Editing a nanobody against a TipAS domain

The target was the TipAS antibiotic-recognition domain-containing protein from an Actinomycetota bacterium, possibly just one domain of it.

Target sequence: MIENPYAKEAEALWANEYRASVKRFGLLTDSQQSEAANQGEIIRDELAPLFLSGLPVDADRVQALVKAHHDWVCLFWSPTREQYIALGEMYSADPRFTEFYEVKAKGLTEFIGEAIRVWSEANL

Starting nanobody, numbered sequentially along the chain: QVQLQESGGGLVQAGGSLRLSCAASEHLPNIQRMGWFRQAPGKEREFVAAIEVDDDETYYADSVKGRFTISRDNAKRTQYLQMSSLKPEDTAVYYCAAIDQRVSYRDSRSRRYWGQGTQVTVSS

Every structure and change in binding described here was predicted by a computer model, and none was measured.

The first candidate made S104→M, Y105→F and R112→P in the binder's CDR3, and computed binding went down. Binder R112 had hydrogen-bonded to the backbone of target S53, while Y105 had rested against target E114. Proline cannot donate that bond, but the model could not place this variant reliably, so the cause stayed open. The starting sequence remained the working design.

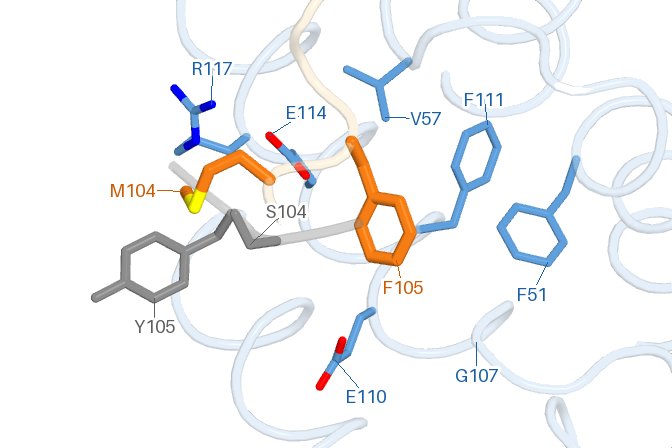
Binder edits S104→M and Y105→F overlaid on the earlier pose near target F111, E114 and R117, with old side chains gray, new ones orange and target residues blue. Throughout, dashed lines are the polar contacts of just the one model drawn; only those that persist from model to model count as bonds in the text.

Next came R33→K in CDR1, with S104→R and S108→D in CDR3. Predicted affinity fell sharply, and no dependable pose emerged. Binder R33 had bonded to the backbone of target F51, whereas both serines had only grazed the target. No single edit could be blamed, and all were dropped.

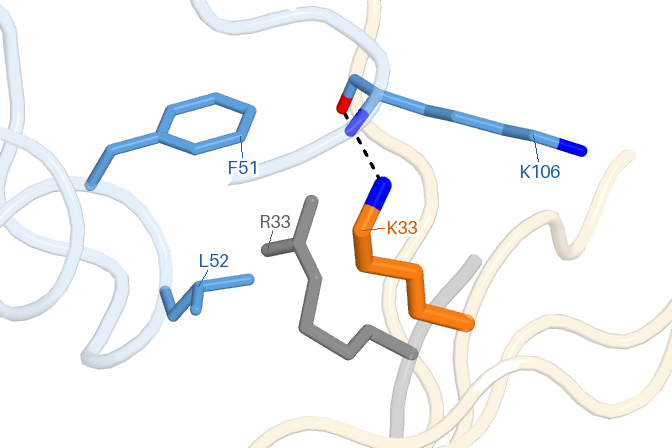
Binder edit R33→K beside target F51, L52 and K106.

With D107→I, S108→R and R112→N, all in CDR3, computed binding went up. Where the serine had just brushed target P56, binder R108 formed a salt bridge with target D58. Binder N112 bonded to the backbone of target G54 in place of S53, and position 107 made no lasting contact either way. The new charge pair was a plausible contributor, though it was not tested alone here. This became the working design.

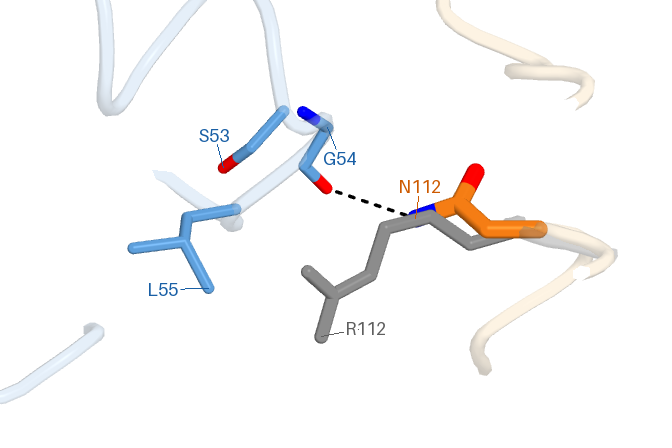
Binder edit R112→N beside target S53, G54 and L55.

Predicted affinity fell when the next candidate made R106→N in CDR3. The arginine had held no stable contact, and the asparagine only skimmed target V57, E114 and V118. The contacts did not explain the loss, and the arginine stayed.

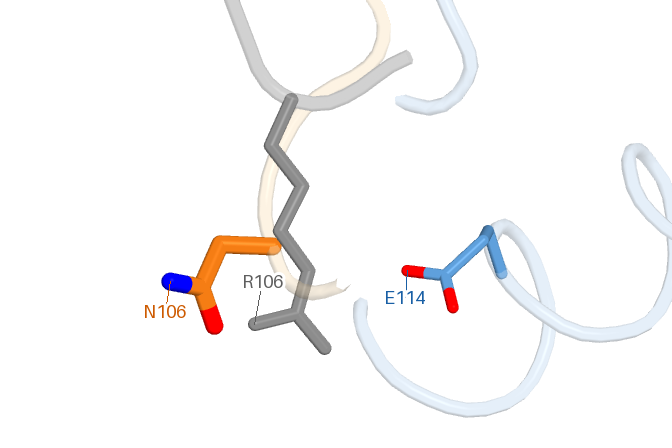
Binder edit R106→N near target E114, with the old binder overlaid on the new pose.

R108→L, also in CDR3, sent computed binding down. Leucine lay against target V57 but gave up the salt bridge to D58. This suggested that a hydrophobic contact was a poor substitute for a polar one on this acidic surface, and the edit was discarded.

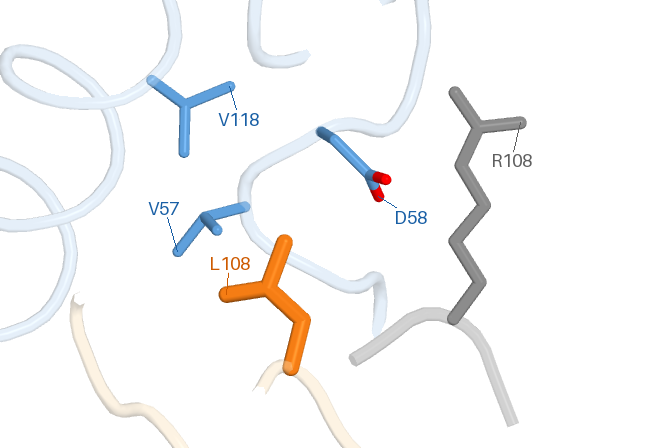
Binder edit R108→L near target V57, D58 and V118, with the old binder overlaid on the new pose.

The following candidate combined R33→N in CDR1, A50→S and D55→H in CDR2, and Y105→H in CDR3. Computed binding dropped steeply. Binder R33 had leaned on target F51 and L52, D55 had paired with target K106, and Y105 had met target E114. Losing reach and charge together may have been too much, but without a trustworthy pose that was a guess. The working design stood.

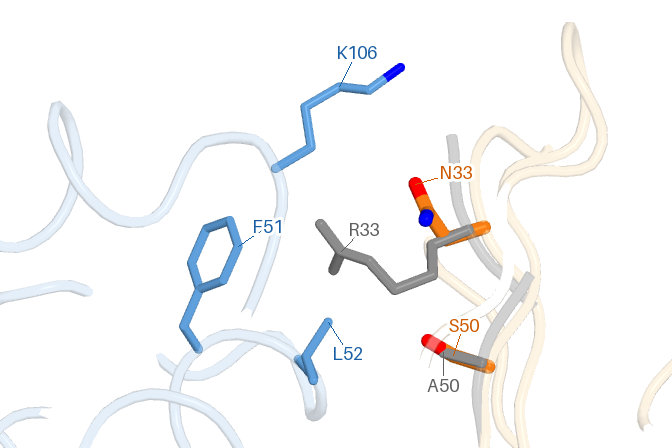
Binder edits R33→N and A50→S overlaid on the earlier pose near target F51, L52 and K106.

Then E52→F was tried alone in CDR2, and predicted affinity rose. The binder's glutamate had found no steady partner, whereas phenylalanine settled against target L52 and K106. An aromatic ring suits both a leucine and the hydrocarbon stem of a lysine, which probably explained the gain. Elsewhere, binder R108 shifted toward target V57 and E114. The edit was carried forward.

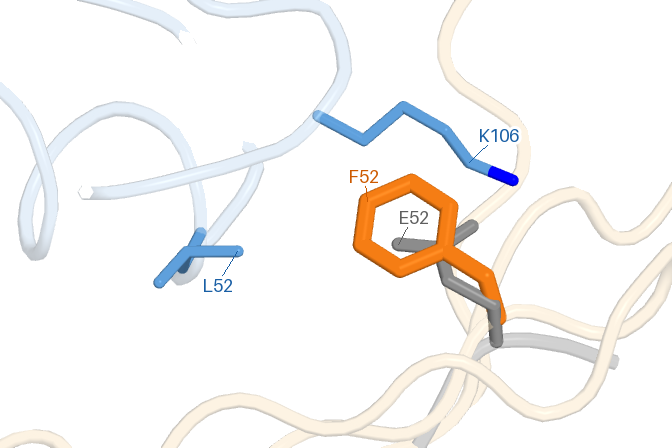
Binder edit E52→F beside target L52 and K106.

N112→R restored the original CDR3 residue, and computed binding went up. The side chain's hydrogen bond moved from the backbone of target G54 back to S53, and binder S110 gained contact with target P56. Arginine's longer reach seemed to suit this stretch of backbone, which implied that the earlier gain with asparagine had come from its companion edits. R112 joined the working design.

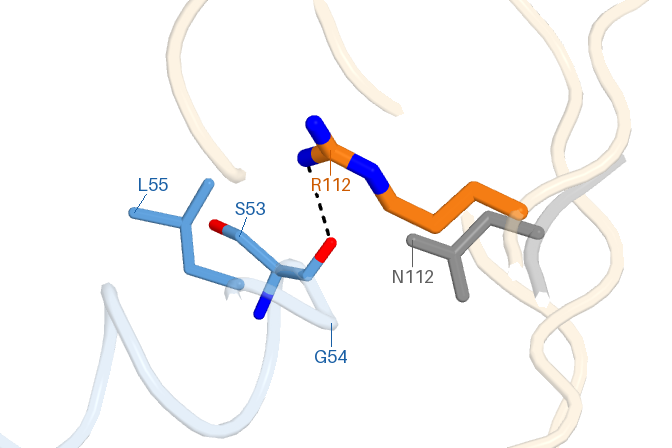
Binder edit N112→R beside target S53, G54 and L55.

A candidate with R33→A in CDR1 and I107→N and R108→S in CDR3 showed a large fall in predicted affinity, and its placement was uncertain. Binder R33 had been bonding to the backbone of target F51 and L52, which an alanine side chain cannot do. Binder R108, by then salt-bridged to target E114, lost its charge too. Either loss could have mattered, and nothing was kept.

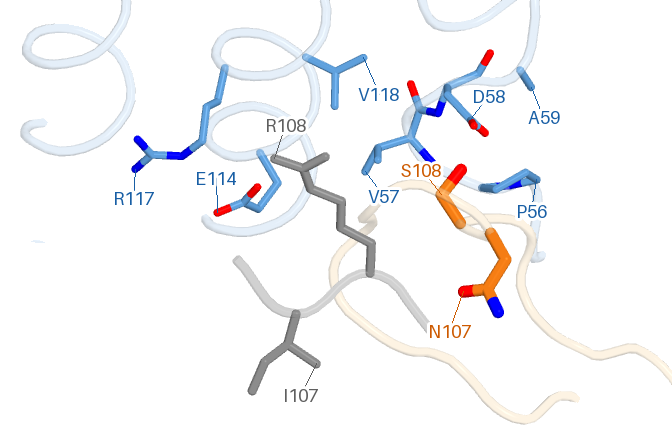
Binder edits I107→N and R108→S overlaid on the earlier pose near target V57, E114, R117 and V118.

Computed binding went far down with E57→S and Y59→N in CDR2, joined by S110→G and R112→N in CDR3. Binder position 57 lost its salt bridge to target K106. The tyrosine had spanned target L52, K104, A105 and K106, but asparagine offered only a bond to the K104 backbone. Glycine gave up the serine's hold on target G54 and P56, and N112 again traded target S53 for G54. Smaller side chains had apparently thinned the interface in several places, and the candidate was set aside.

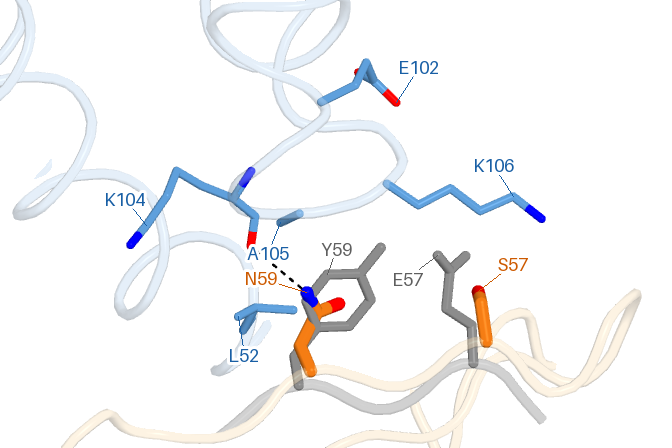
Binder edits E57→S and Y59→N near target L52, K104, A105 and K106.

Another candidate carried F52→S and D54→Y in CDR2, with Y105→F and I107→V in CDR3. Predicted affinity fell. Binder S52 no longer touched target L52 or K106, and Y54 lost the aspartate's salt bridge to that lysine. Binder F105 stayed on target R117 and added E89, while position 107 changed little. The CDR2 losses looked the likelier cause, and the working design was unchanged.

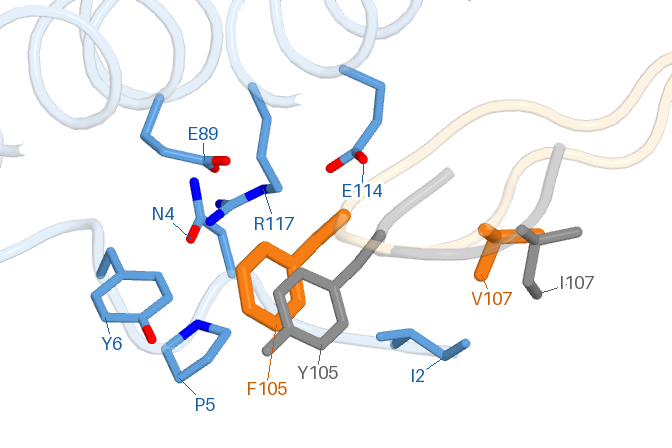
Binder edits Y105→F and I107→V near target E89, E114 and R117.

R33→K in CDR1, together with R106→G and S110→T in CDR3, brought computed binding down heavily and left no convincing pose. In the working design, binder R106 had come to lie along target R117 and pair with E121, and S110 bonded to the target G54 backbone. Glycine would remove that charge pair and loosen the loop, though its effect could not be separated from the others. The edits were dropped.

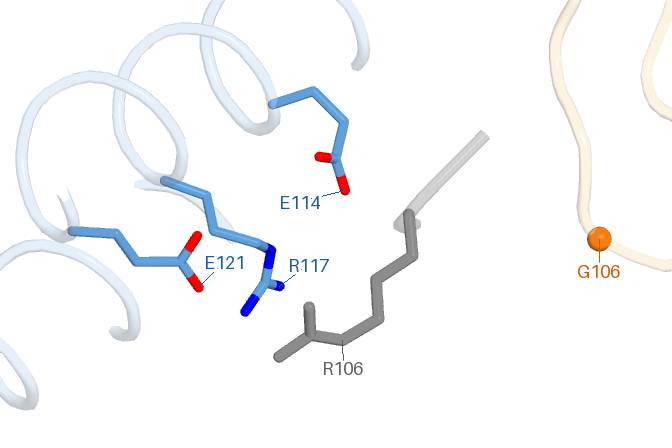
Binder edit R106→G overlaid on the earlier pose near target E114, R117 and E121.

After the single CDR3 edit Q101→I, predicted affinity plunged. The glutamine had nestled against target F51 and G54 while hydrogen-bonding to the L55 backbone, and the variant could not be positioned with confidence. Isoleucine is branched and has no polar tip, so this site probably needed a slender hydrogen-bonding side chain. Q101 was retained.

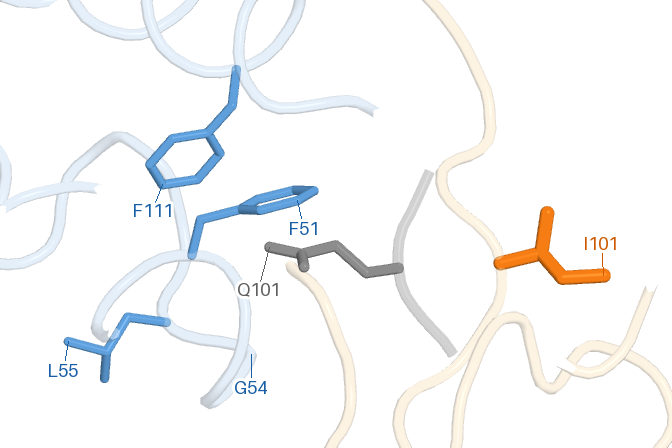
Binder edit Q101→I beside target F51, G54, L55 and F111.

The next candidate made R33→K and M34→A in CDR1, T58→A in CDR2 and I107→D in CDR3, and predicted affinity rose. Binder K33 kept the bond to the target F51 backbone and still touched L52, while the other edited positions made no lasting contact. Nearby, binder A50 closed on target L52 and binder F52 on target F51. Better seating there might have helped, but no edit could take the credit alone. Lysine was evidently tolerated, so its earlier setbacks probably depended on the surrounding sequence. All four edits entered the working design.

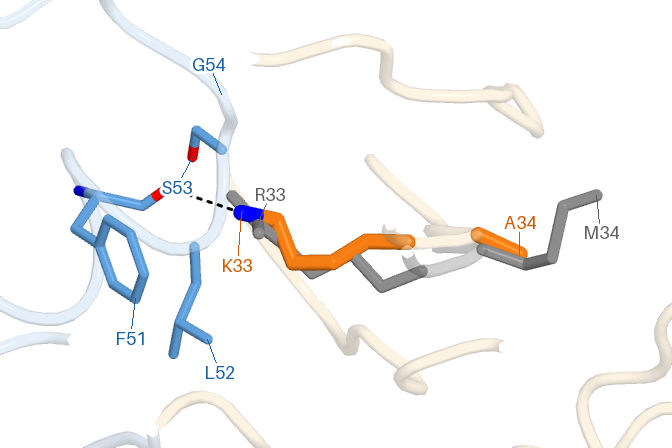
Binder edits R33→K and M34→A near target F51, L52, S53 and G54.

R108→T in CDR3 left computed binding about level. The arginine had returned to its salt bridge with target D58, and threonine replaced this with a hydrogen bond to the same residue while touching V57. Set beside the leucine result, this suggested that a polar contact mattered more than a positive charge. The working design kept arginine.

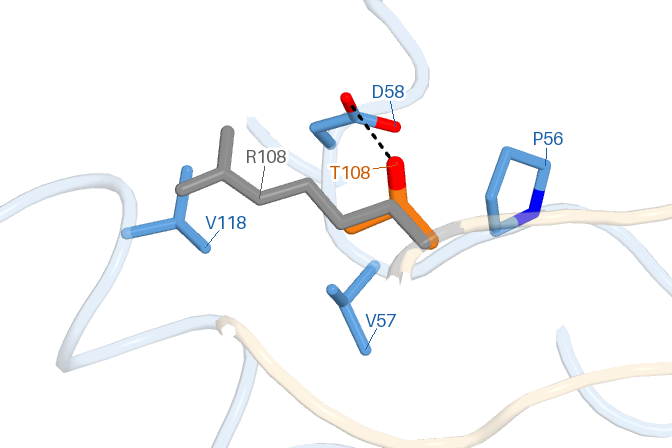
Binder edit R108→T beside target P56, V57, D58 and V118.

With R108→F, S110→V and R112→K in CDR3, computed binding went down a long way, and the pose was unreliable. The original side chains had made polar contacts with target D58, G54 and S53, respectively. Phenylalanine and valine could not reproduce theirs, a possible reason for the drop. None of the edits was adopted.

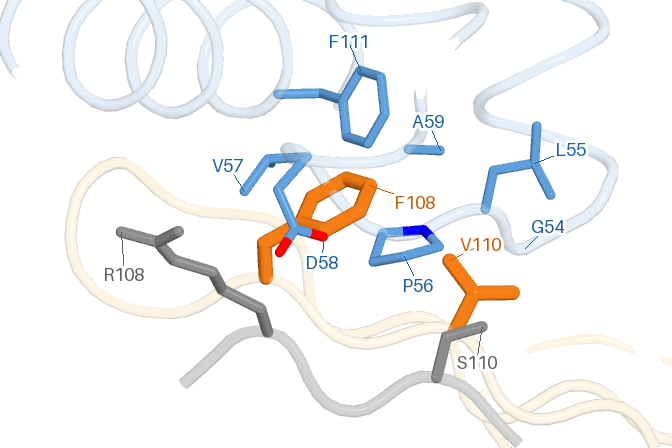
Binder edits R108→F and S110→V overlaid on the earlier pose near target G54, P56, V57 and D58.

A50→G and Y59→A in CDR2, combined with Y105→R and R112→S in CDR3, produced a steep fall in predicted affinity. Binder A50 and Y59 had both covered target L52, Y105 had lain against target R117, and R112 had reached the target S53 backbone. The edits removed bulk and risked setting like charges together, but no credible pose was available to show which mattered. The candidate was discarded.

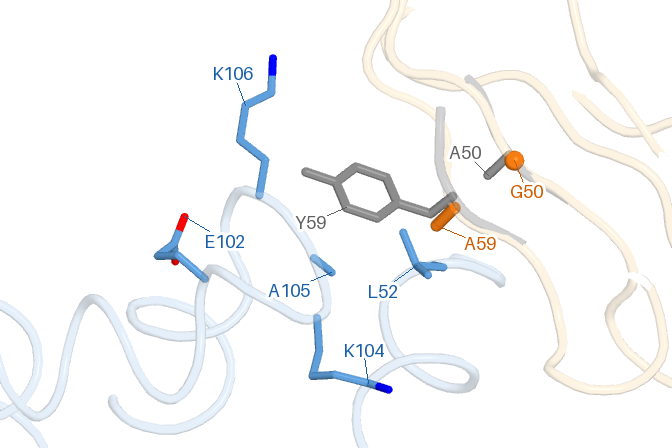
Binder edits A50→G and Y59→A overlaid on the earlier pose near target L52, K104, A105 and K106.

The best design overall was therefore the one made by R33→K, M34→A, T58→A and I107→D. Its modelled interface was confident, and its predicted affinity was far above the start. With positions 107 and 112 back at their original residues, its net edits were R33→K, M34→A, E52→F, T58→A and S108→R.

Final sequence: QVQLQESGGGLVQAGGSLRLSCAASEHLPNIQKAGWFRQAPGKEREFVAAIFVDDDEAYYADSVKGRFTISRDNAKRTQYLQMSSLKPEDTAVYYCAAIDQRVSYRDRRSRRYWGQGTQVTVSS

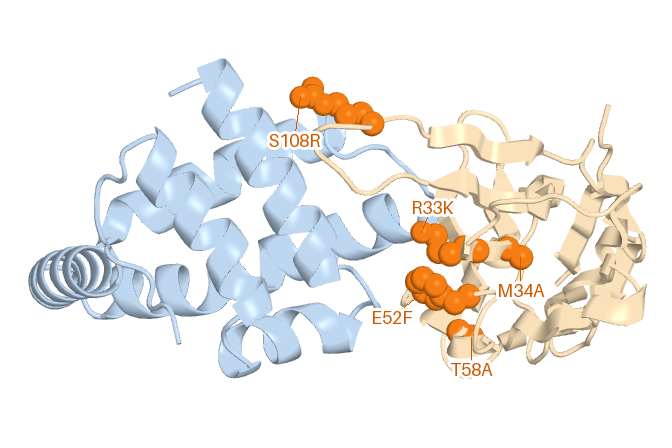
The final complex, with the target pale blue, the binder pale orange and side chains that differ from the start as orange spheres.

The predictions favored a binder that surrounded target L52 with nonpolar surface, supplied by F47, A50, F52 and Y59, and met target K106 with the acidic D54 and D55. Along the target backbone from F51 to L55, they favored hydrogen-bonding side chains: lysine or arginine at binder position 33, glutamine at 101, serine at 110 and arginine at 112. Target D58 was served about equally by arginine or threonine at binder position 108, while binder V103 and Y105 covered the target helix from E110 to R117.

The clearest things to avoid were hydrophobic replacements for binder Q101 or R108, and asparagine at 106 or 112. The predictions also went against shrinking binder F52 or Y59 and removing the acids facing target K106, though that evidence came only from combined edits.